Changing a minibinder against a cyclic nucleotide-binding domain-containing protein

The target was a cyclic nucleotide-binding domain-containing protein from Gammaproteobacteria.

Target sequence: MDEQRIDLLMQVPVFGAIRKDIIARLVEKAPLIQVQQGDYLFHEGDKGTSMYIIESGRMSVIKHWDGDKYLLKQLSQGDCIGEMALFDFFPRSASIISTEKTELIEITAEDLLNIYHRDLEQFTLLQMNLGREVTRRLRNADERLFEKRMQTSIDGDEVSFHPYIEIKEIQH

Starting binder sequence: MSERAKRIVTAFIIIAGGMAEDLKTYLKGDEEKIQKVKDHLDDAIEYVRENDNNEILIEKLKEARKIFED

Predicted starting complex, target first:
């Protein structure tokens, strides 16, 4: 059980070149997070303190624009969620909803800081990996791209995102 | 507790990721968030001093701190 979670995390880009024993320590105290189909992990604008890795299941990334919900992408096993919220000043940039029962591994800032005392070199490498991911997001500005696409739709005929239909309504 | 850890981890991500200049550019004109970054870097310096007084880490944190003073 923990071995499968460890093996999954070893394949996640944020944990690139991170030793198995360090990953095992993160998994050791990680709470089991379950999100039922149709439920949200968190909402756009929420203040977050954790990042998550999908262990099983499927989720959708949703943004709101002018009263409507838009699907940005779908996530599945091994995908990383919410690393921007490790920063104190970045609220959740999108809502995350389960499209089937989903299990996640939660990693908090405290979990990451505990690595400092165990192995400073591994801590530093992990922070480098996280910084690389956050920098990429800052430069790509997923929010700016979404708003630009929406402004293009308003001013023209281009539609770059699919409207979201709530899964609970579809199944009933 | 998780809030202190978040502030310290934020500072370490900034220096290890080499992202101080990119973050300054992103935050340009947002004095409240710029002040938060400065405070987080100061908290991380204190944390390092309390734990192992690693001079290399302290210097890296101070270098990043200076970037946000300009």
């Amino acid at each position: 059980m923990d071995e499968q979670r460890i093996d999954l995390l070893m394949q996640v880009p944020v944990f690139g070149a991170i030793r198995k024993d360090i990953i095992a320590r993160l998994v050791e105290k990680a709470p089991l997070i379950q999100v039922q189909q149709g439920d949200y992990l968190f909402h756009e604008g929420d203040k977050g303190t954790s990042m998550y890795i999908i262990e099983s299941g499927r989720m959708s990334v949703i943004k709101h624009w002018d009263g409507d919900k838009y699907l940005l992408k779908q996530l599945s096993q091994g995908d990383c969620i919410g690393e921007m919220a490790l920063f104190d000043f970045f609220p959740r940039s999108a809502s995350i909803i389960s499209t089937e029962k989903t299990e996640l591994i939660e990693i908090t800032a405290e979990d990451l800081l505990n690595i400092y005392h165990r192995d400073l070199e591994q801590f530093t490498l992990l922070q480098m990996n996280l910084g690389r991911e956050v920098t990429r997001r800052l430069r790509n500005a997923d929010e700016r791209l979404f708003e630009k696409r929406m402004q293009t739709s308003i001013d023209g005929d281009e539609v770059s995102f699919h409207p979201y239909i709530e899964i609970k309504e579809i199944q009933h | 507790m998780s809030e202190r850890a978040k502030r310290i981890v934020t500072a370490f991500i900034i220096i290890a990721g080499g992202m101080a200049e990119d973050l300054k550019t992103y935050l340009k004109g947002d004095e409240e968030k710029i002040q938060k970054v400065k405070d987080h870097l100061d908290d991380a310096i204190e944390y390092v001093r309390e734990n192992d007084n690693n001079e290399i880490l302290i210097e890296k944190l101070k270098e990043a701190r200076k970037i946000f003073e300009d």

All structures and effects on binding described here were computed, and none was measured in an experiment.

Round 1 made the binder changes T10I, Y47M and D52F, which were predicted to diminish binding greatly. The binder's Thr10, in helix 1, had hydrogen-bonded to the backbone of target Leu86, while its Tyr47 and Asp52, in helix 3, had bonded to target His117 and Tyr116 respectively. Nonpolar replacements cannot make those bonds, but the variant could not be placed reliably on the target, so the cause remained uncertain. The starting design was kept.

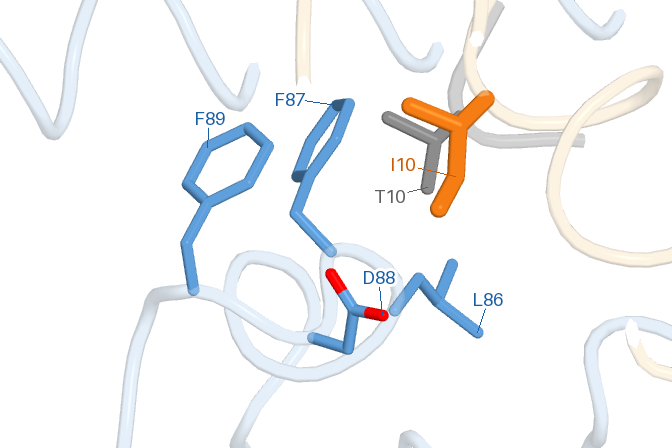
T10I beside target Leu86, Phe87, Asp88 and Phe89, with the old side chain in gray, the new one in orange and target residues in blue. Here and below, any dashes link polar atoms that lie close in one sampled model; the description keeps to bonds found in a majority of the models.

Round 2 tried M1R and T10R, and the modelled interaction got weaker. Binder residue 1 only grazed target Glu110 in either form. The binder's Arg10 kept the bond to target Leu86 and formed a salt bridge with Asp88, but left Phe89. Binder Lys6 also lost its hydrogen bonds to the backbone of target Gly48 and Ala85. The long arginine may have disturbed the fit along this target loop, and both changes were dropped.

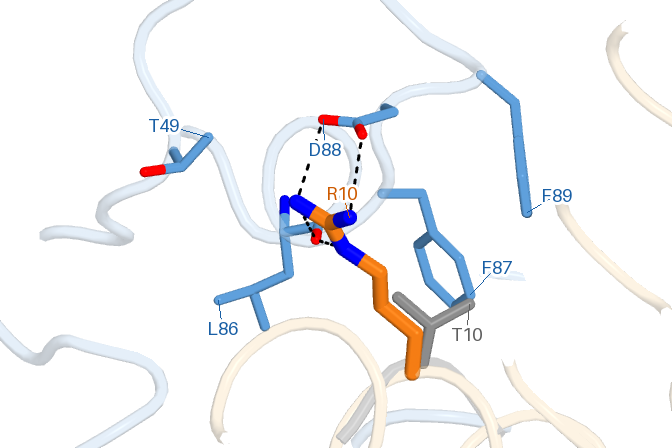
T10R with target Thr49 and the stretch from Leu86 to Phe89.

In round 3, K6N and G17I gave a much poorer predicted binder. Lys6, in binder helix 1, had reached the backbone of target Gly48 and Ala85; the shorter asparagine bonded to Leu86 instead. Binder Gly17 had lain close to target Gln127, Met128 and Gly131, yet isoleucine found no lasting contact. Lost reach at position 6 or awkward bulk at 17 could have been responsible. Neither change was kept.

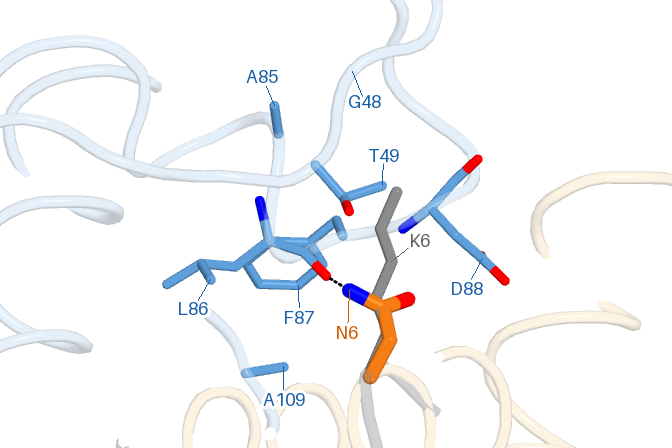
K6N among target Gly48, Thr49, Ala85 to Asp88, and Ala109.

Round 4 combined F12P, L23Y and Y47F, a set that was far inferior by the score and was discarded. The binder's Phe12 had rested against target Tyr116 and Phe123, its Leu23 against Phe89, and its Tyr47 against Leu113 and Tyr116. No dependable model of the new complex emerged. Proline removes the aromatic ring and tends to break a helix, making it a plausible but untested culprit.

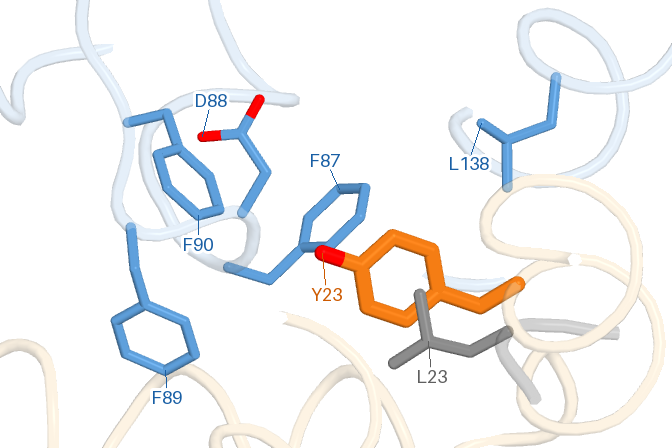
L23Y near target Phe87, Asp88, Phe89, Phe90 and Leu138.

Round 5 introduced E3D, I8T and N51G, which were predicted to be very harmful. Shortening binder Glu3 took its negative charge away from target Asp88, which should have eased repulsion. However, binder Thr8 hardly reached target Leu113, where isoleucine had packed, and Gly51 lost the asparagine's contact with target His117. Binder Ala5 also came away from target Ala109 and Glu110. The lost packing probably outweighed any electrostatic relief, and the changes were set aside.

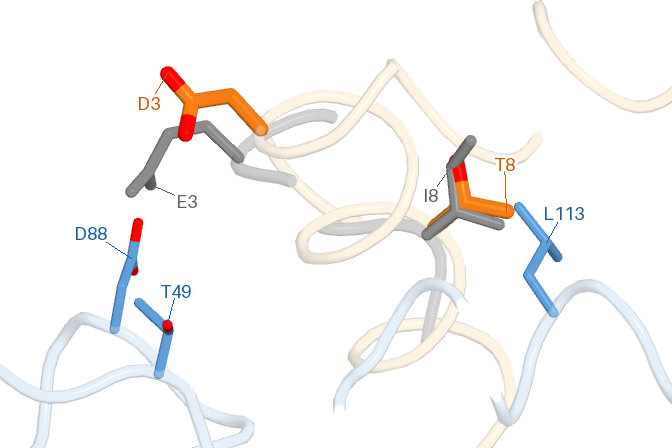
E3D and I8T with target Thr49, Asp88 and Leu113.

With Y47A, D52Q and N54A in round 6, the modelled interaction became much weaker, and the starting design stayed. Alanine removed the binder ring that had covered target Leu113 and Tyr116, along with its bond to His117. Glutamine lengthened and neutralized the binder side chain that had bonded to target Tyr116, while the binder's loop residue Asn54 had only brushed target Leu120. The first two seemed likelier causes, though the new binding arrangement was too uncertain to tell.

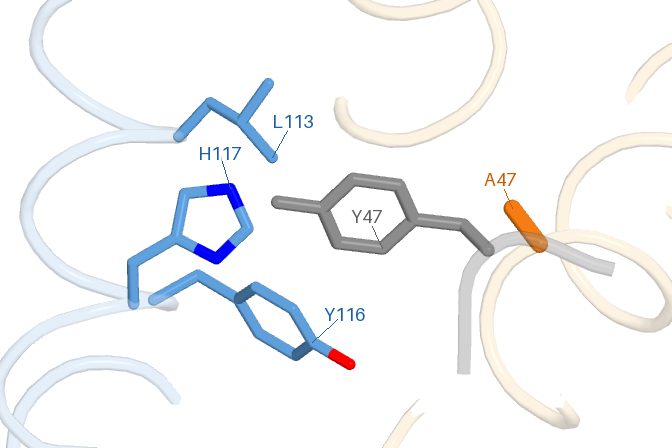
Y47A facing target Leu113, Tyr116 and His117.

Round 7 tested V9W alone, and it was predicted to be harmless but no real help. Val9, in binder helix 1, had touched target Ala109, Leu112 and Leu113. Tryptophan reached into a largely hydrophobic patch of target Leu86, Leu112, Phe123, Leu126, Gln127 and Leu130, but gave up Ala109 and Leu113. Binder Ala5 lost target Leu113 too, so gains and losses may have cancelled. Valine was retained.

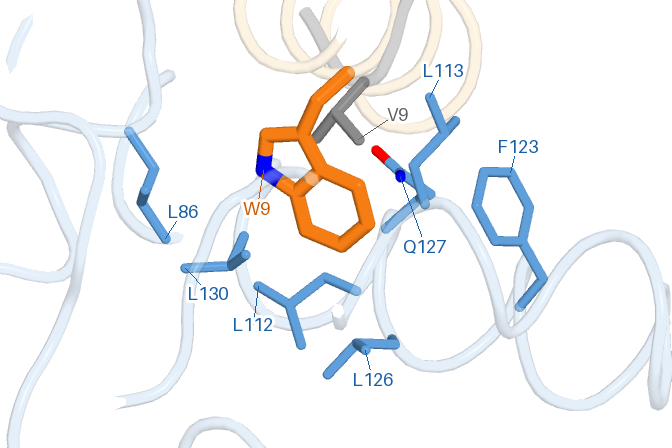
V9W among target Leu86, Leu112, Leu113, Phe123, Leu126, Gln127 and Leu130.

F12W, A16S and L23D, in round 8, were predicted to diminish binding sharply and were not adopted. They enlarged the binder ring beside target Tyr116 and Phe123, put a hydroxyl where alanine had met target Gln127 and Met128, and replaced the leucine on target Phe89 with a charge. Aspartate is a poor partner for an aromatic face, but without a trustworthy model of the complex no single change could be blamed.

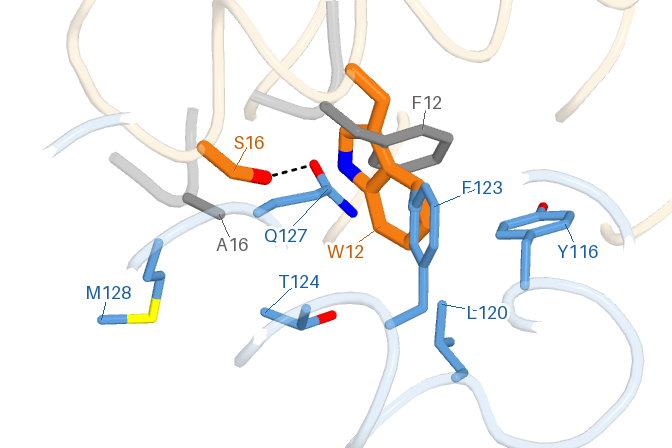
F12W and A16S with target Tyr116, Leu120, Phe123, Thr124, Gln127 and Met128.

Round 9 paired V9W with G17T and left predicted binding about the same. The binder's tryptophan occupied the same patch as before. Its Thr17 packed against target Gly131, which glycine had only skimmed, while its Ala16 lost contact with target Met128. A modest side chain thus seemed to fit at position 17 without adding anything, and the starting design remained the best design so far.

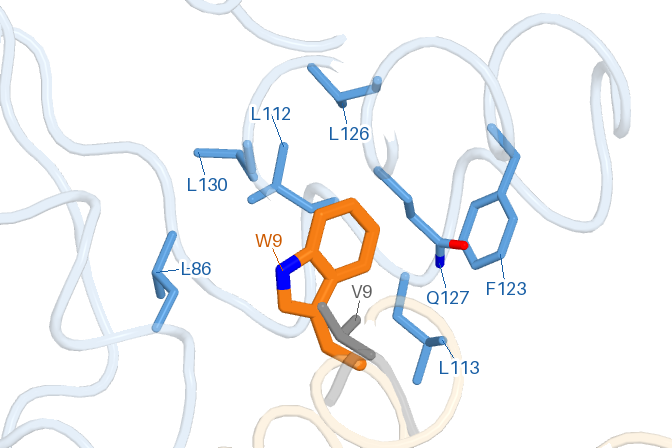
V9W, in the variant also carrying G17T, with target Leu86, Leu112, Leu113, Phe123, Leu126, Gln127 and Leu130.

Round 10 made the single change A16V, giving a poorer predicted binder. At this position in binder helix 1, valine touched target Gln127 and Met128 just as alanine had, so the contacts did not explain the decline. Valine branches close to the backbone and suits a helix less well, a cost it may have paid without reaching any new surface. It was dropped.

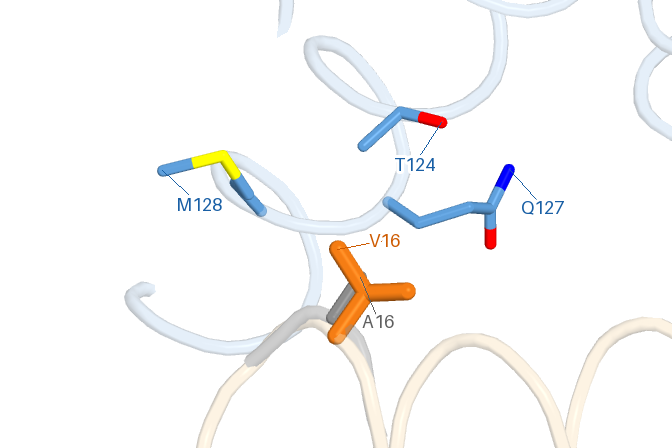
A16V next to target Thr124, Gln127 and Met128.

Round 11 made the single change A16L, which was predicted to boost binding. The binder's leucine kept target Gln127 and exchanged Met128 for Phe123 and Thr124. Leucine is longer than valine, branches farther out and sits comfortably in a helix, so the gain probably came from extending nonpolar packing along the target helix. This variant became the best design so far.

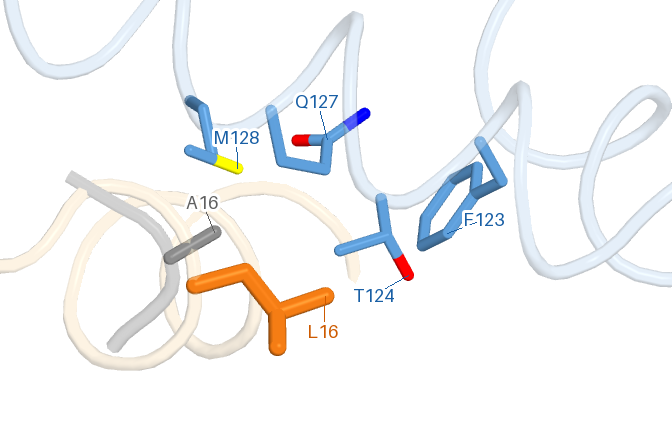
A16L next to target Phe123, Thr124, Gln127 and Met128.

In round 12, M1S and K6Q were added, and the modelled interaction got stronger. Binder Ser1 made only a glancing contact with target Glu110. Binder Gln6 preserved the lysine's hydrogen bonds to the backbone of target Gly48 and Ala85, gaining contact with Thr49 while leaving Phe87 and Ala109. Glutamine apparently had the reach that asparagine lacked, and a positive charge seemed unnecessary. The two changes were not tested separately, and both were carried forward.

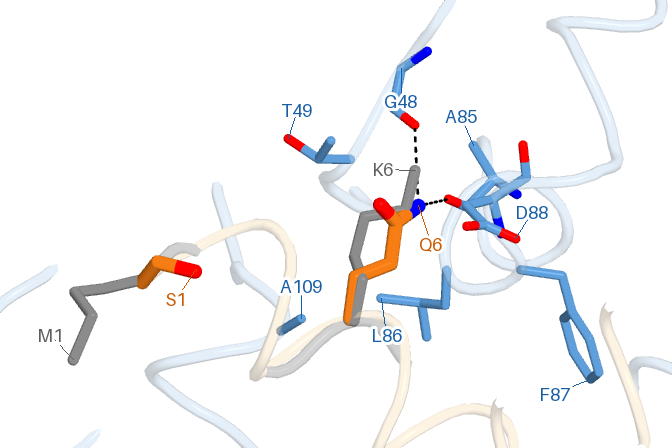
K6Q and M1S, with target Gly48, Thr49, Ala85 to Asp88, and Ala109.

Round 13 tried I14F and Y47L, and the result was far inferior by the score to the best design so far. Binder Phe14 added target Phe89 to the isoleucine's contact with Phe87. Binder Leu47 kept target Tyr116 but lost Leu113 and the bond to His117. The binder's Phe12 also left target Tyr116, and its Leu16 left Phe123. Either the missing ring at 47 or the added bulk at 14 may have loosened the packing, and neither was kept.

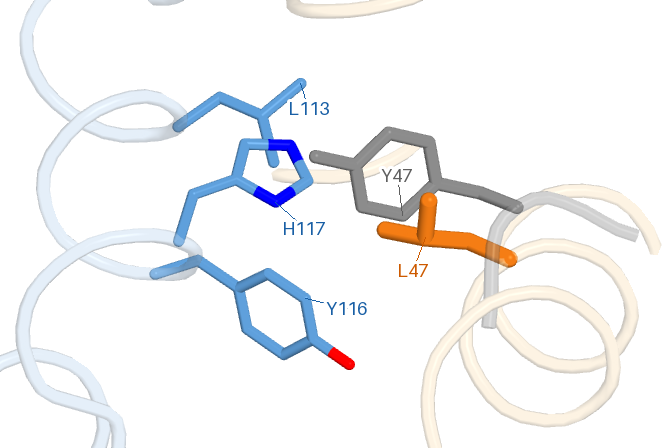
Y47L facing target Leu113, Tyr116 and His117.

Round 14 brought Y47F and V48A, with essentially no change in predicted binding. Binder Phe47 could not hydrogen-bond to target His117 but still covered Leu113 and Tyr116. Binder residue 48 was only marginally in contact with target Tyr116, before and after. This suggested that the ring at 47 mattered more than its hydroxyl, and that Y47F was unlikely to explain round 4 by itself. The best design so far was unchanged.

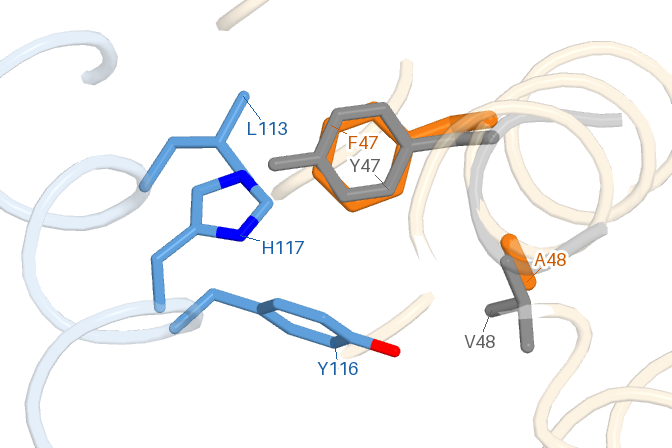
Y47F and V48A with target Leu113, Tyr116 and His117.

Round 15 combined L16F, M19V and L57I, which together were predicted to be helpful. Binder Phe16 stayed on target Thr124 and Gln127 but lost Phe123. Val19, in binder helix 2, kept target Phe87 and Val134 and added Gly131, while Ile57, in helix 4, retained target Tyr116 and Leu120. Binder Thr10 also gained a hydrogen bond to the backbone of target Asp88. The compact valine may have let the binder settle closer, although credit could not be divided. All three changes were carried forward.

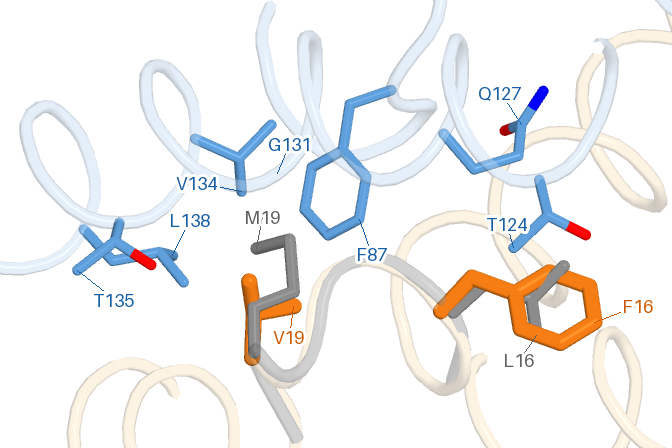
M19V and L16F with target Phe87, Thr124, Gln127, Gly131, Val134, Thr135 and Leu138.

Round 16 tested D22S, and the modelled interaction was about as strong as before. Asp22, in binder helix 2, had touched target Leu138 and formed a salt bridge with Arg139; serine kept only Leu138. The bridge evidently contributed little, perhaps because water competes well for such charged groups. Aspartate stayed.

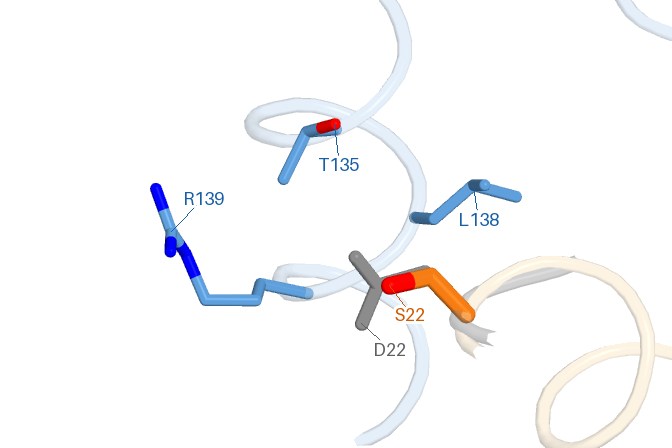
D22S near target Thr135, Leu138 and Arg139.

The best design overall came from round 15 and was a far better predicted binder than the start, with a confidently modelled interface. It differed by M1S, K6Q, A16F, M19V and L57I.

Final binder sequence: SSERAQRIVTAFIIIFGGVAEDLKTYLKGDEEKIQKVKDHLDDAIEYVRENDNNEIIIEKLKEARKIFED

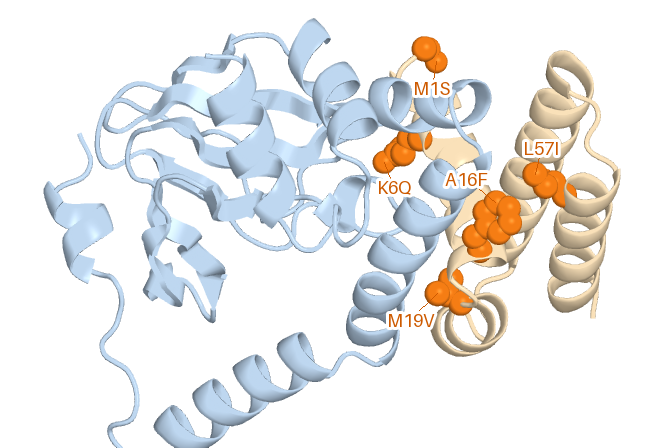
The final complex, with the target in pale blue, the binder in pale orange and side chains that differ from the start as orange spheres.

The predictions favored a binder that combined hydrogen bonds to the target's loop backbone with nonpolar packing on its helices. Glutamine at binder position 6 reached target Gly48 and Ala85, and threonine at 10 bonded to Leu86 and Asp88. Nearby, the binder's Ile13, Ile14, Val19 and Leu23 covered target Phe87, and its Leu27 and Val37 met Phe89, although none of these was varied alone.

Along the target's helices, the favored binder residues were leucine or phenylalanine at 16, against target Thr124 and Gln127, and an aromatic ring at 47, against Leu113 and Tyr116. Binder Ile8, Phe12, Asn51, Asp52 and Ile57 completed that surface. Tryptophan at binder position 9, the loss of the hydroxyl at 47 and the loss of the salt bridge at 22 were tolerated without predicted gain.

The clearest thing to avoid was valine at binder position 16. On the weaker evidence of combined changes, the predictions also disfavored asparagine at 6, isoleucine or arginine at 10, proline at 12, a charge at 23, smaller residues at 8 and 51, and non-aromatic residues at 47.